Reading a minibinder's interface with holo-[acyl-carrier-protein] synthase

The starting design is a 76-residue minibinder that lays two helices against a largely helical face of holo-[acyl-carrier-protein] synthase from Clostridia. All structures and binding verdicts here come from computation, not measurement.

Target sequence: MRILNGIDIIRISRIKNIIEKFGDKFINRVFLPNEIKYCESRGNKAIHYAVRIAAKEAVAKALGTGISKDISWKDIEVVNNDTGKPEVILHNEAKNVLKRMGGYDVSLSLSHEGNNAVAQVIILIKS

Starting binder: MKYLVTIQFINDGKGKKVIIEIEEEEDEDEDEEEEEEEVLEILAEVLEIAVENGFNDEEVDDVFDEVINKLIKFFR

On the binder's first helix, Glu32 and Glu36 pair with target Arg14, while Leu40 and Ala44 rest on target Lys21 and Phe22. The second helix covers target Ile18, Phe22, Phe26 and Trp73 with hydrophobic side chains, and its Asp61 and Asp65 pair with target Arg29. The terminal Arg76 reaches target Asp8 and Glu57.

Each mutant is made from the incumbent, the best design so far, and compared with it. Residues belong to the binder unless marked as the target's.

What does Glu41→Asp/Leu43→Ile/Phe74→Val do? The original residues only graze target Lys21, Phe22 and Arg14, respectively.

Prediction: Binding is essentially unchanged, and the starting design stays. Asp41 forms a salt bridge with target Lys21 and Ile43 meets target Phe22, but Ala44 and Leu71 lose packing, perhaps cancelling the gains.

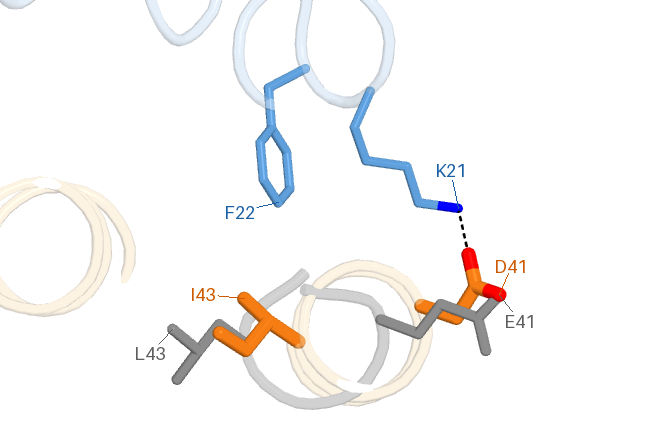
Glu41→Asp and Leu43→Ile near target Lys21 and Phe22, with old side chains gray, new ones orange and target residues blue. Throughout, dashed lines are the polar contacts of just the one model drawn; the description keeps to bonds found in a majority of the models.

How does Glu36→Arg/Glu41→Asp fare? Glu36 pairs with target Arg14, and Glu41 brushes target Lys21.

Prediction: It comes out level and is not kept. Arg36 puts a like charge beside target Arg14 but also packs against it, while Glu33 takes over from Glu32 as a salt-bridge partner. Neighboring acids seem able to compensate.

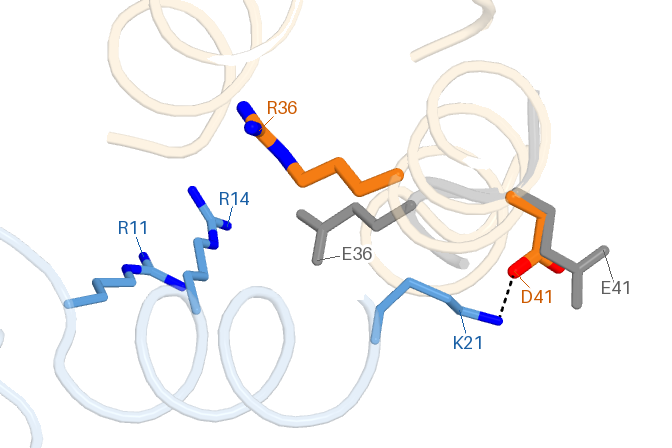
Glu36→Arg and Glu41→Asp with target Arg11, Arg14 and Lys21.

What follows from Leu43→Met/Ile68→Ser/Leu71→Arg? Leu43 skims target Phe22, Ile68 rests on target Phe26, and Leu71 covers target Ile18 and Phe22.

Prediction: The mutant is far less likely to bind, by the model, and has no reliable placement. A small polar group and a charge probably suit this hydrophobic patch poorly.

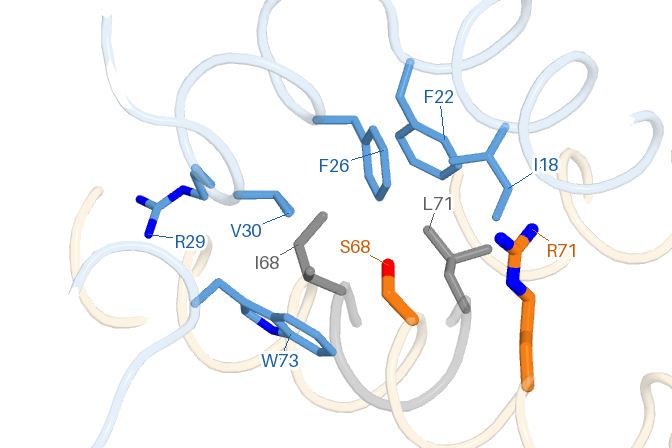
Ile68→Ser and Leu71→Arg, overlaid on the earlier pose, near target Ile18, Phe22 and Phe26.

How does Glu41→Asp/Glu66→Asp/Ile72→Leu compare? Glu41 grazes target Lys21, Glu66 has no steady partner, and Ile72 contacts target Phe26 and Trp73.

Prediction: It is expected to be a stronger binder and becomes the incumbent. Leu72 additionally reaches target Ile53, and Asp41 pairs with target Lys21. Since Asp41 also appeared in both level mutants, leucine's fit in the pocket is the likelier cause, though it is not isolated.

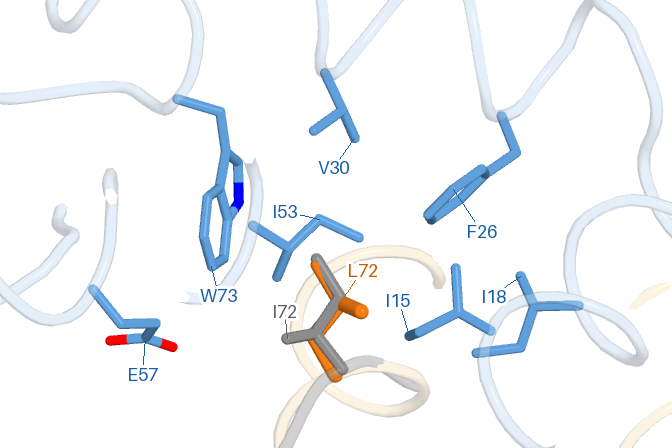
Ile72→Leu among target Phe26, Ile53 and Trp73.

What about Glu30→Val/Glu36→His/Ile49→Lys? Only Glu36 has a steady contact, its salt bridge to target Arg14.

Prediction: These edits stabilize the modelled complex, and all are carried forward. His36 lies against target Arg14 and Asn17, so a ring may serve here as well as a charge or better. Val30 and Lys49 stay off the target but could contribute indirectly.

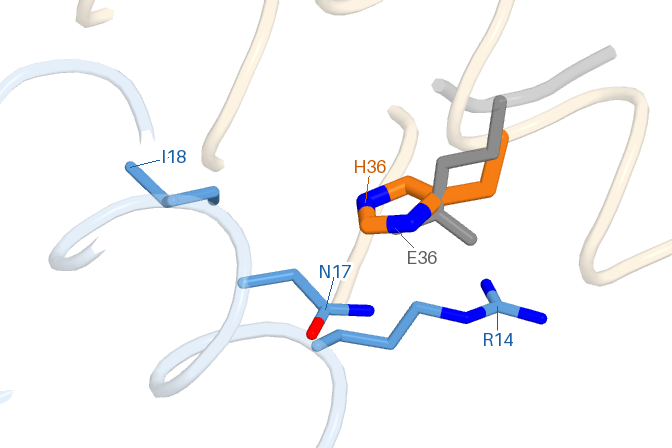
Glu36→His beside target Arg14, Asn17 and Ile18.

Where does Leu43→Met/Val67→Ala/Leu72→Phe land? Leu43 and Val67 lightly touch target Phe22, while Leu72 sits among target Phe26, Ile53 and Trp73.

Prediction: It falls far behind. Phe72 extends to target Ile10, Ile15 and Ile18, but Ala67 loses contact and Leu71 leaves target Ile18 and Phe22. The bulky ring may gain its contacts at its neighbors' expense.

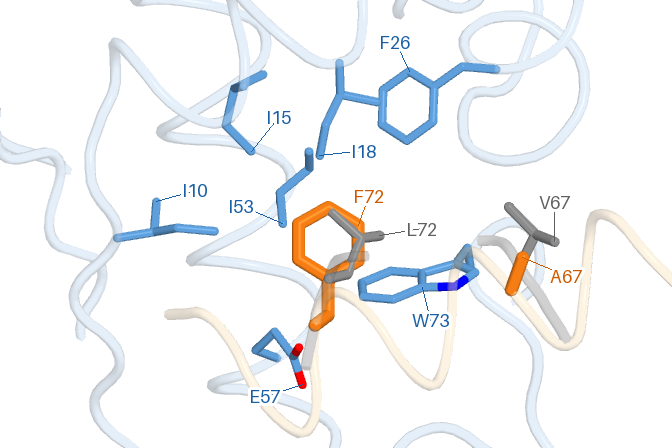
Leu72→Phe and Val67→Ala, with target Ile10, Ile15, Ile18 and Phe26.

What is the effect of Glu32→Asp/Leu40→Phe/Arg76→Glu? Glu32 pairs with target Arg11 and Arg14, Leu40 contacts target Asn17, and Arg76 pairs with target Asp8 and Glu57.

Prediction: The complex is greatly destabilized, with no dependable pose. Glu76 would face target acids with its own negative charge, a plausible cause, although the shorter Asp32 and larger Phe40 may share the blame.

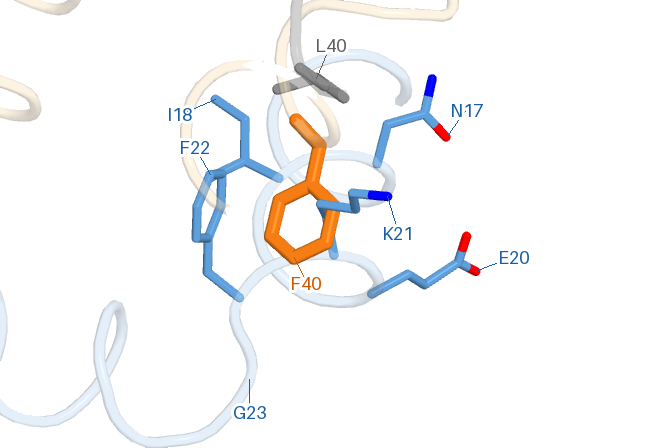
Leu40→Phe, overlaid on the earlier pose, near target Asn17, Ile18 and Lys21.

How does Glu32→Asn/Leu43→Ala/Asp61→Phe do? Glu32 bridges to target Arg11 and Arg14, Leu43 grazes target Phe22, and Asp61 bridges to target Arg29.

Prediction: A much weaker binder is expected, and its placement is uncertain. Acids that face target arginines disappear from both helices, and Ala43 may also loosen the binder's own packing.

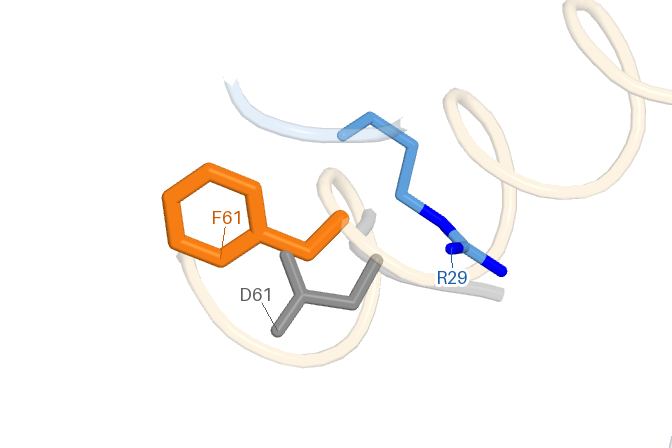
Asp61→Phe beside target Arg29.

What happens with His36→Leu/Glu37→Gln/Leu72→Phe? His36 lies on target Arg14 and Asn17, Glu37 has no steady partner, and Leu72 occupies the pocket by target Ile53.

Prediction: This mutant comes out behind. Leu36 keeps target Asn17 but loses target Arg14, and Gln37 makes only glancing contact. Phe72 adds target Ile15 while Arg76 slips off target Ile10, again suggesting crowding.

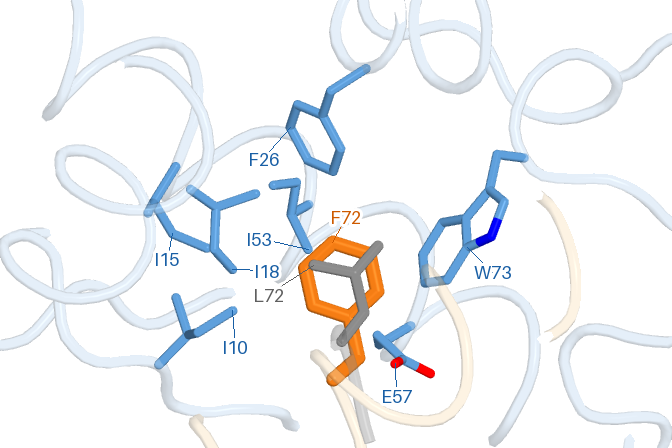
Leu72→Phe among target Ile15, Phe26, Ile53 and Trp73.

What comes of Asp41→Ile/Leu71→Gln/Leu72→His? Asp41 pairs with target Lys21, Leu71 covers target Ile18 and Phe22, and Leu72 contacts target Phe26, Ile53 and Trp73.

Prediction: Binding becomes far less likely, and no convincing pose emerges. Besides giving up a salt bridge, the mutant offers polar groups to a greasy surface, where burying them is probably costly.

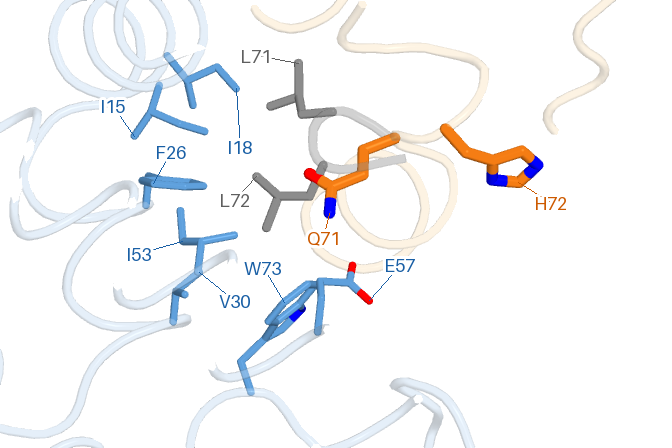
Leu72→His and Leu71→Gln, overlaid on the earlier pose, near target Ile18, Phe26 and Trp73.

How does Glu33→Arg/Leu72→Val turn out? Glu33 pairs with target Arg14 in the incumbent, and Leu72 reaches target Phe26, Ile53 and Trp73.

Prediction: It is expected to bind much more weakly. Arg33 finds no steady partner, and Val72 keeps the aromatic contacts but falls short of target Ile53. The charge reversal, an underfilled pocket or both could be responsible.

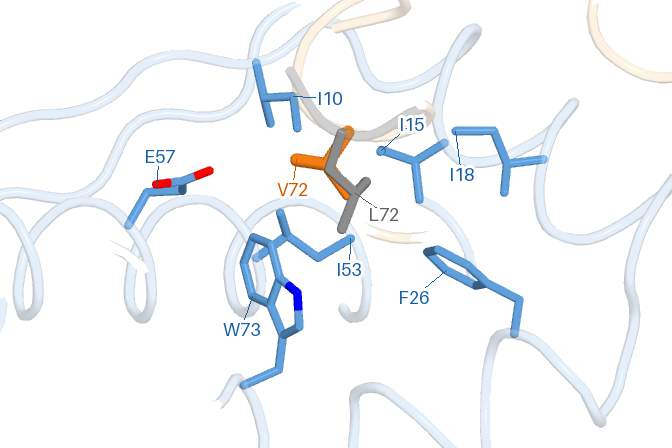
Leu72→Val with target Phe26, Ile53 and Trp73.

What does Asp41→Ser/Asp65→Leu/Arg76→His do? The original residues form salt bridges: Asp41 to target Lys21, Asp65 to target Arg29, and Arg76 to target Asp8 and Glu57.

Prediction: The edits destabilize the modelled complex. Ser41 and Leu65 hardly reach those partners. His76 hydrogen-bonds to target Asp8 and keeps contact with target Ile10, which apparently does not make up for the lost charge pairs.

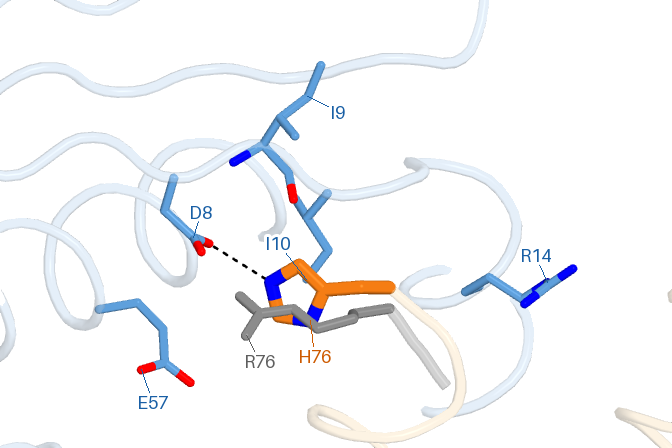
Arg76→His near target Asp8, Ile10 and Glu57.

How does Leu4→Lys/Asp29→Glu/Asn69→Ile compare? Leu4 and Asp29 have no steady target contact, while Asn69 hydrogen-bonds to target Trp73.

Prediction: It comes out ahead and is the new incumbent. Ile69 only brushes target Trp73, so that hydrogen bond appears dispensable. Elsewhere, His36 gains a hydrogen bond to target Asn17, Glu32 a backbone hydrogen bond with target Arg14, and Leu40 a contact with target Ile18. The first helix may sit better, though no single edit can be credited.

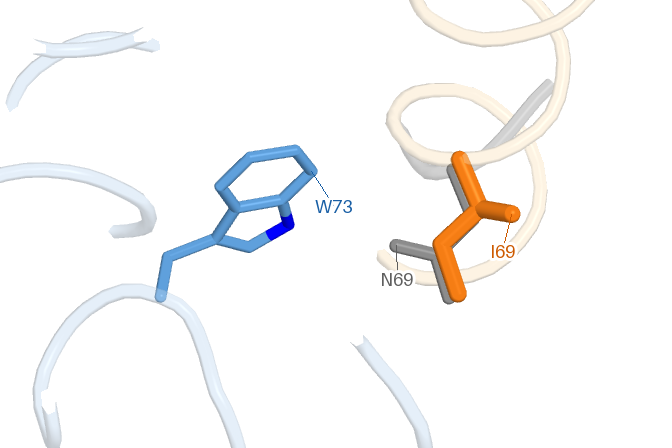
Asn69→Ile beside target Trp73.

What about Glu33→Trp/His36→Tyr/Phe64→Gln? Glu33 pairs with target Arg14, His36 contacts target Arg14 and Asn17, and Phe64 spans target Phe22, Lys25, Phe26 and Arg29.

Prediction: The mutant trails by a wide margin. Trp33 merely skims the target, while Tyr36 retains its packing and hydrogen-bonds to the backbone of target Arg14. Gln64 holds only target Arg29, so losing the broad aromatic contact is a likely cost.

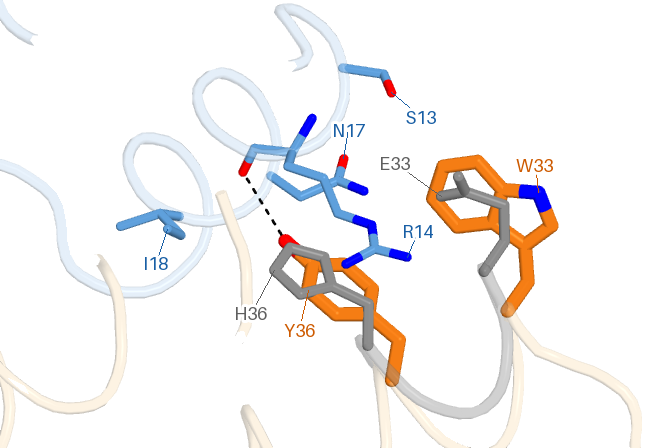
His36→Tyr and Glu33→Trp near target Ser13, Arg14 and Asn17.

Where does Phe64→Asp/Asn69's replacement Ile69→Tyr/Arg76→Met land? Phe64 covers the patch around target Phe26, Ile69 grazes target Trp73, and Arg76 engages target Asp8, Ile9 and Ile10.

Prediction: By the model, it is much less likely to bind and lacks a settled position. Asp64 cannot supply the ring's packing, nor Met76 the arginine's charge, and either loss could matter.

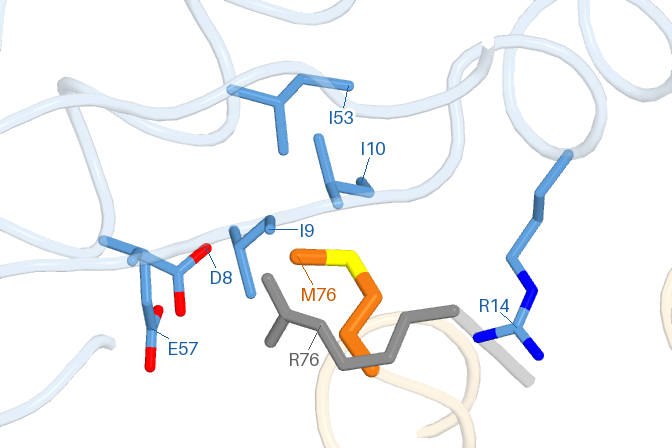
Arg76→Met, overlaid on the earlier pose, near target Asp8, Ile9, Ile10 and Glu57.

What follows from Ile7→Ala/Asn11→Glu? Both positions lie on the binder's first strand, without steady target contact.

Prediction: A stronger binder is expected, and it takes over as incumbent. Neither new residue touches the target. Glu33 gains a hydrogen bond to target Asn17, but the contacts offer no direct explanation.

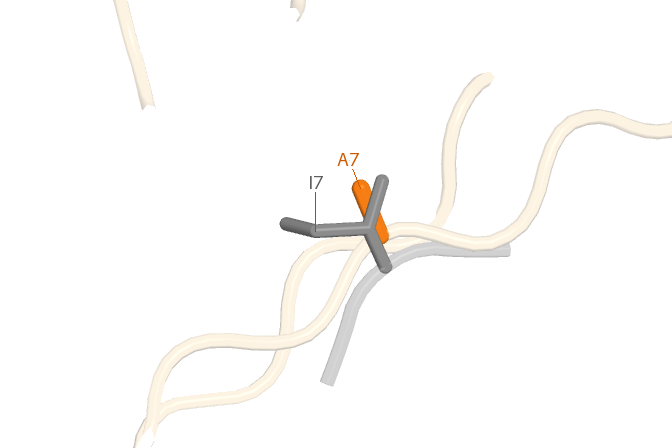
Ile7→Ala, with no target residue close enough to draw.

How does Lys17→His/Asn53→Leu/Asp61→Asn fare? Only Asp61 steadily meets the target, packing and pairing with its Arg29.

Prediction: The complex is about as stable, so the incumbent stays. Asn61 keeps the packing without the salt bridge, perhaps tolerably because Asp65 remains to balance the charge.

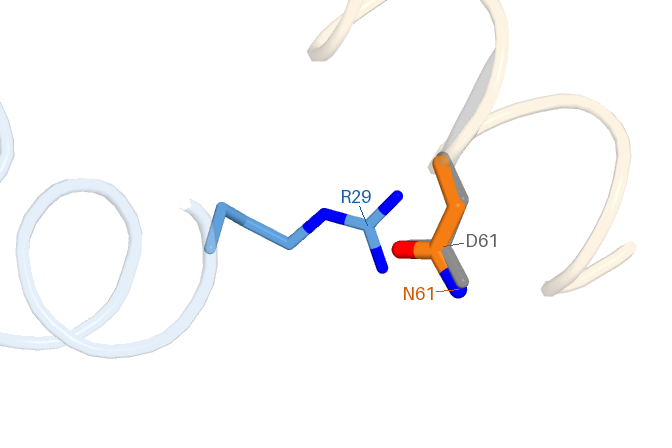
Asp61→Asn beside target Arg29.

What is the effect of Thr6→Val/Glu23→Val/Asp31→Glu? None of these strand and loop residues has a steady target partner.

Prediction: The mutant drops far behind. The new residues also stay off the target, so contacts do not explain the result; an effect on the binder's fold is possible.

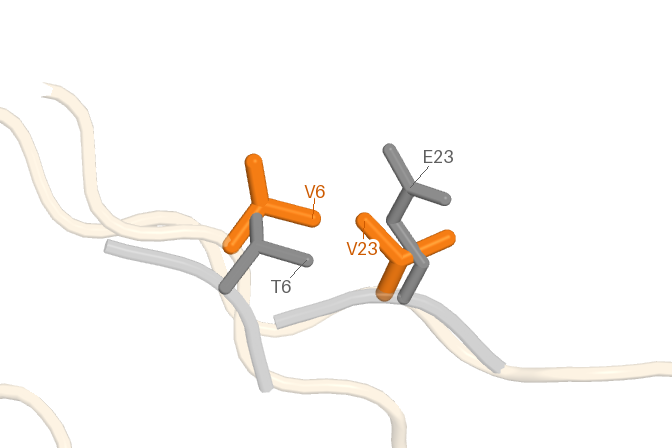
Thr6→Val and Glu23→Val, with no target residue close enough to draw.

What does Glu32→Gln/Phe64→Lys do? Glu32 pairs with target Arg11 and Arg14, and Phe64 lies across target Phe22, Lys25, Phe26 and Arg29.

Prediction: The complex is strongly destabilized. Gln32 loses steady contact, while Lys64 abandons the aromatic patch and puts a positive charge beside target Arg29. Both helices probably lose an anchor.

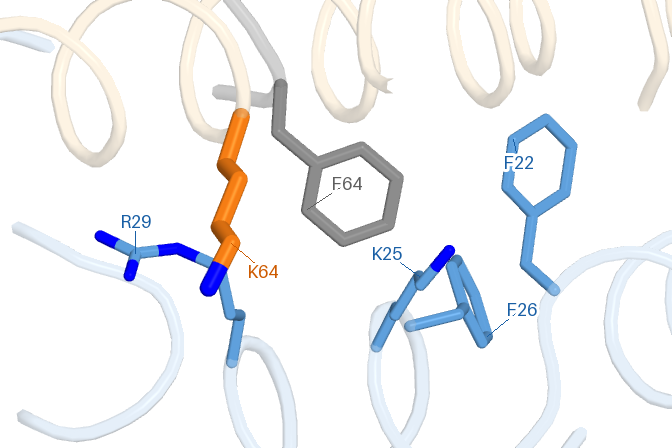
Phe64→Lys near target Phe22, Lys25, Phe26 and Arg29.

The best design overall is the incumbent produced by Ile7→Ala/Asn11→Glu. It also carries Leu4→Lys, Asp29→Glu, Glu30→Val, Glu36→His, Glu41→Asp, Ile49→Lys, Glu66→Asp, Asn69→Ile and Ile72→Leu. It is predicted to be a far stronger binder than the start, with a confidently modelled interface.

Final binder: MKYKVTAQFIEDGKGKKVIIEIEEEEDEEVDEEEEHEEVLDILAEVLEKAVENGFNDEEVDDVFDDVIIKLLKFFR

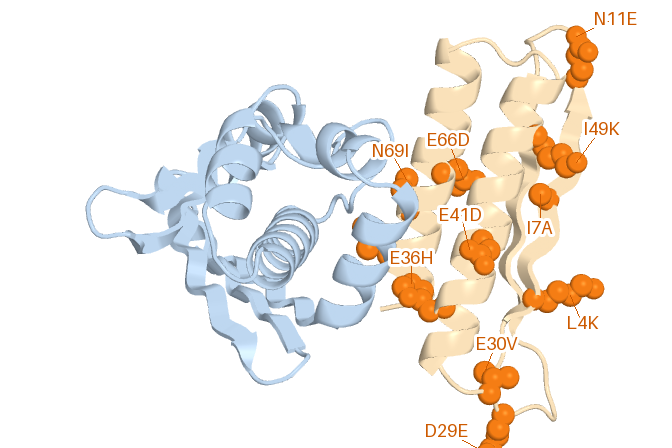
The final complex, with the target pale blue, the binder pale orange and side chains that differ from the start as orange spheres.

The predictions favor a hydrophobic center ringed by complementary charges. Phe64, Ile68 and Leu71, helped by Leu40, Ala44 and Leu47, cover the surface around target Ile18, Phe22 and Phe26. At position 72, by target Ile53 and Trp73, leucine is preferred to the shorter valine or bulkier phenylalanine. Around the rim, the favored arrangement has Glu32 facing target Arg11 and Arg14, Glu33 and His36 at target Asn17, Asp41 at target Lys21, an acid such as Asp65 at target Arg29, and Arg76 at target Asp8.

The predictions argue against polar or charged side chains at 64, 68, 71 and 72, against replacing Glu32 or Arg76, and against stripping several salt bridges at once. These preferences are inferred from combined edits, and even positions away from the target can shift the predicted binding in either direction.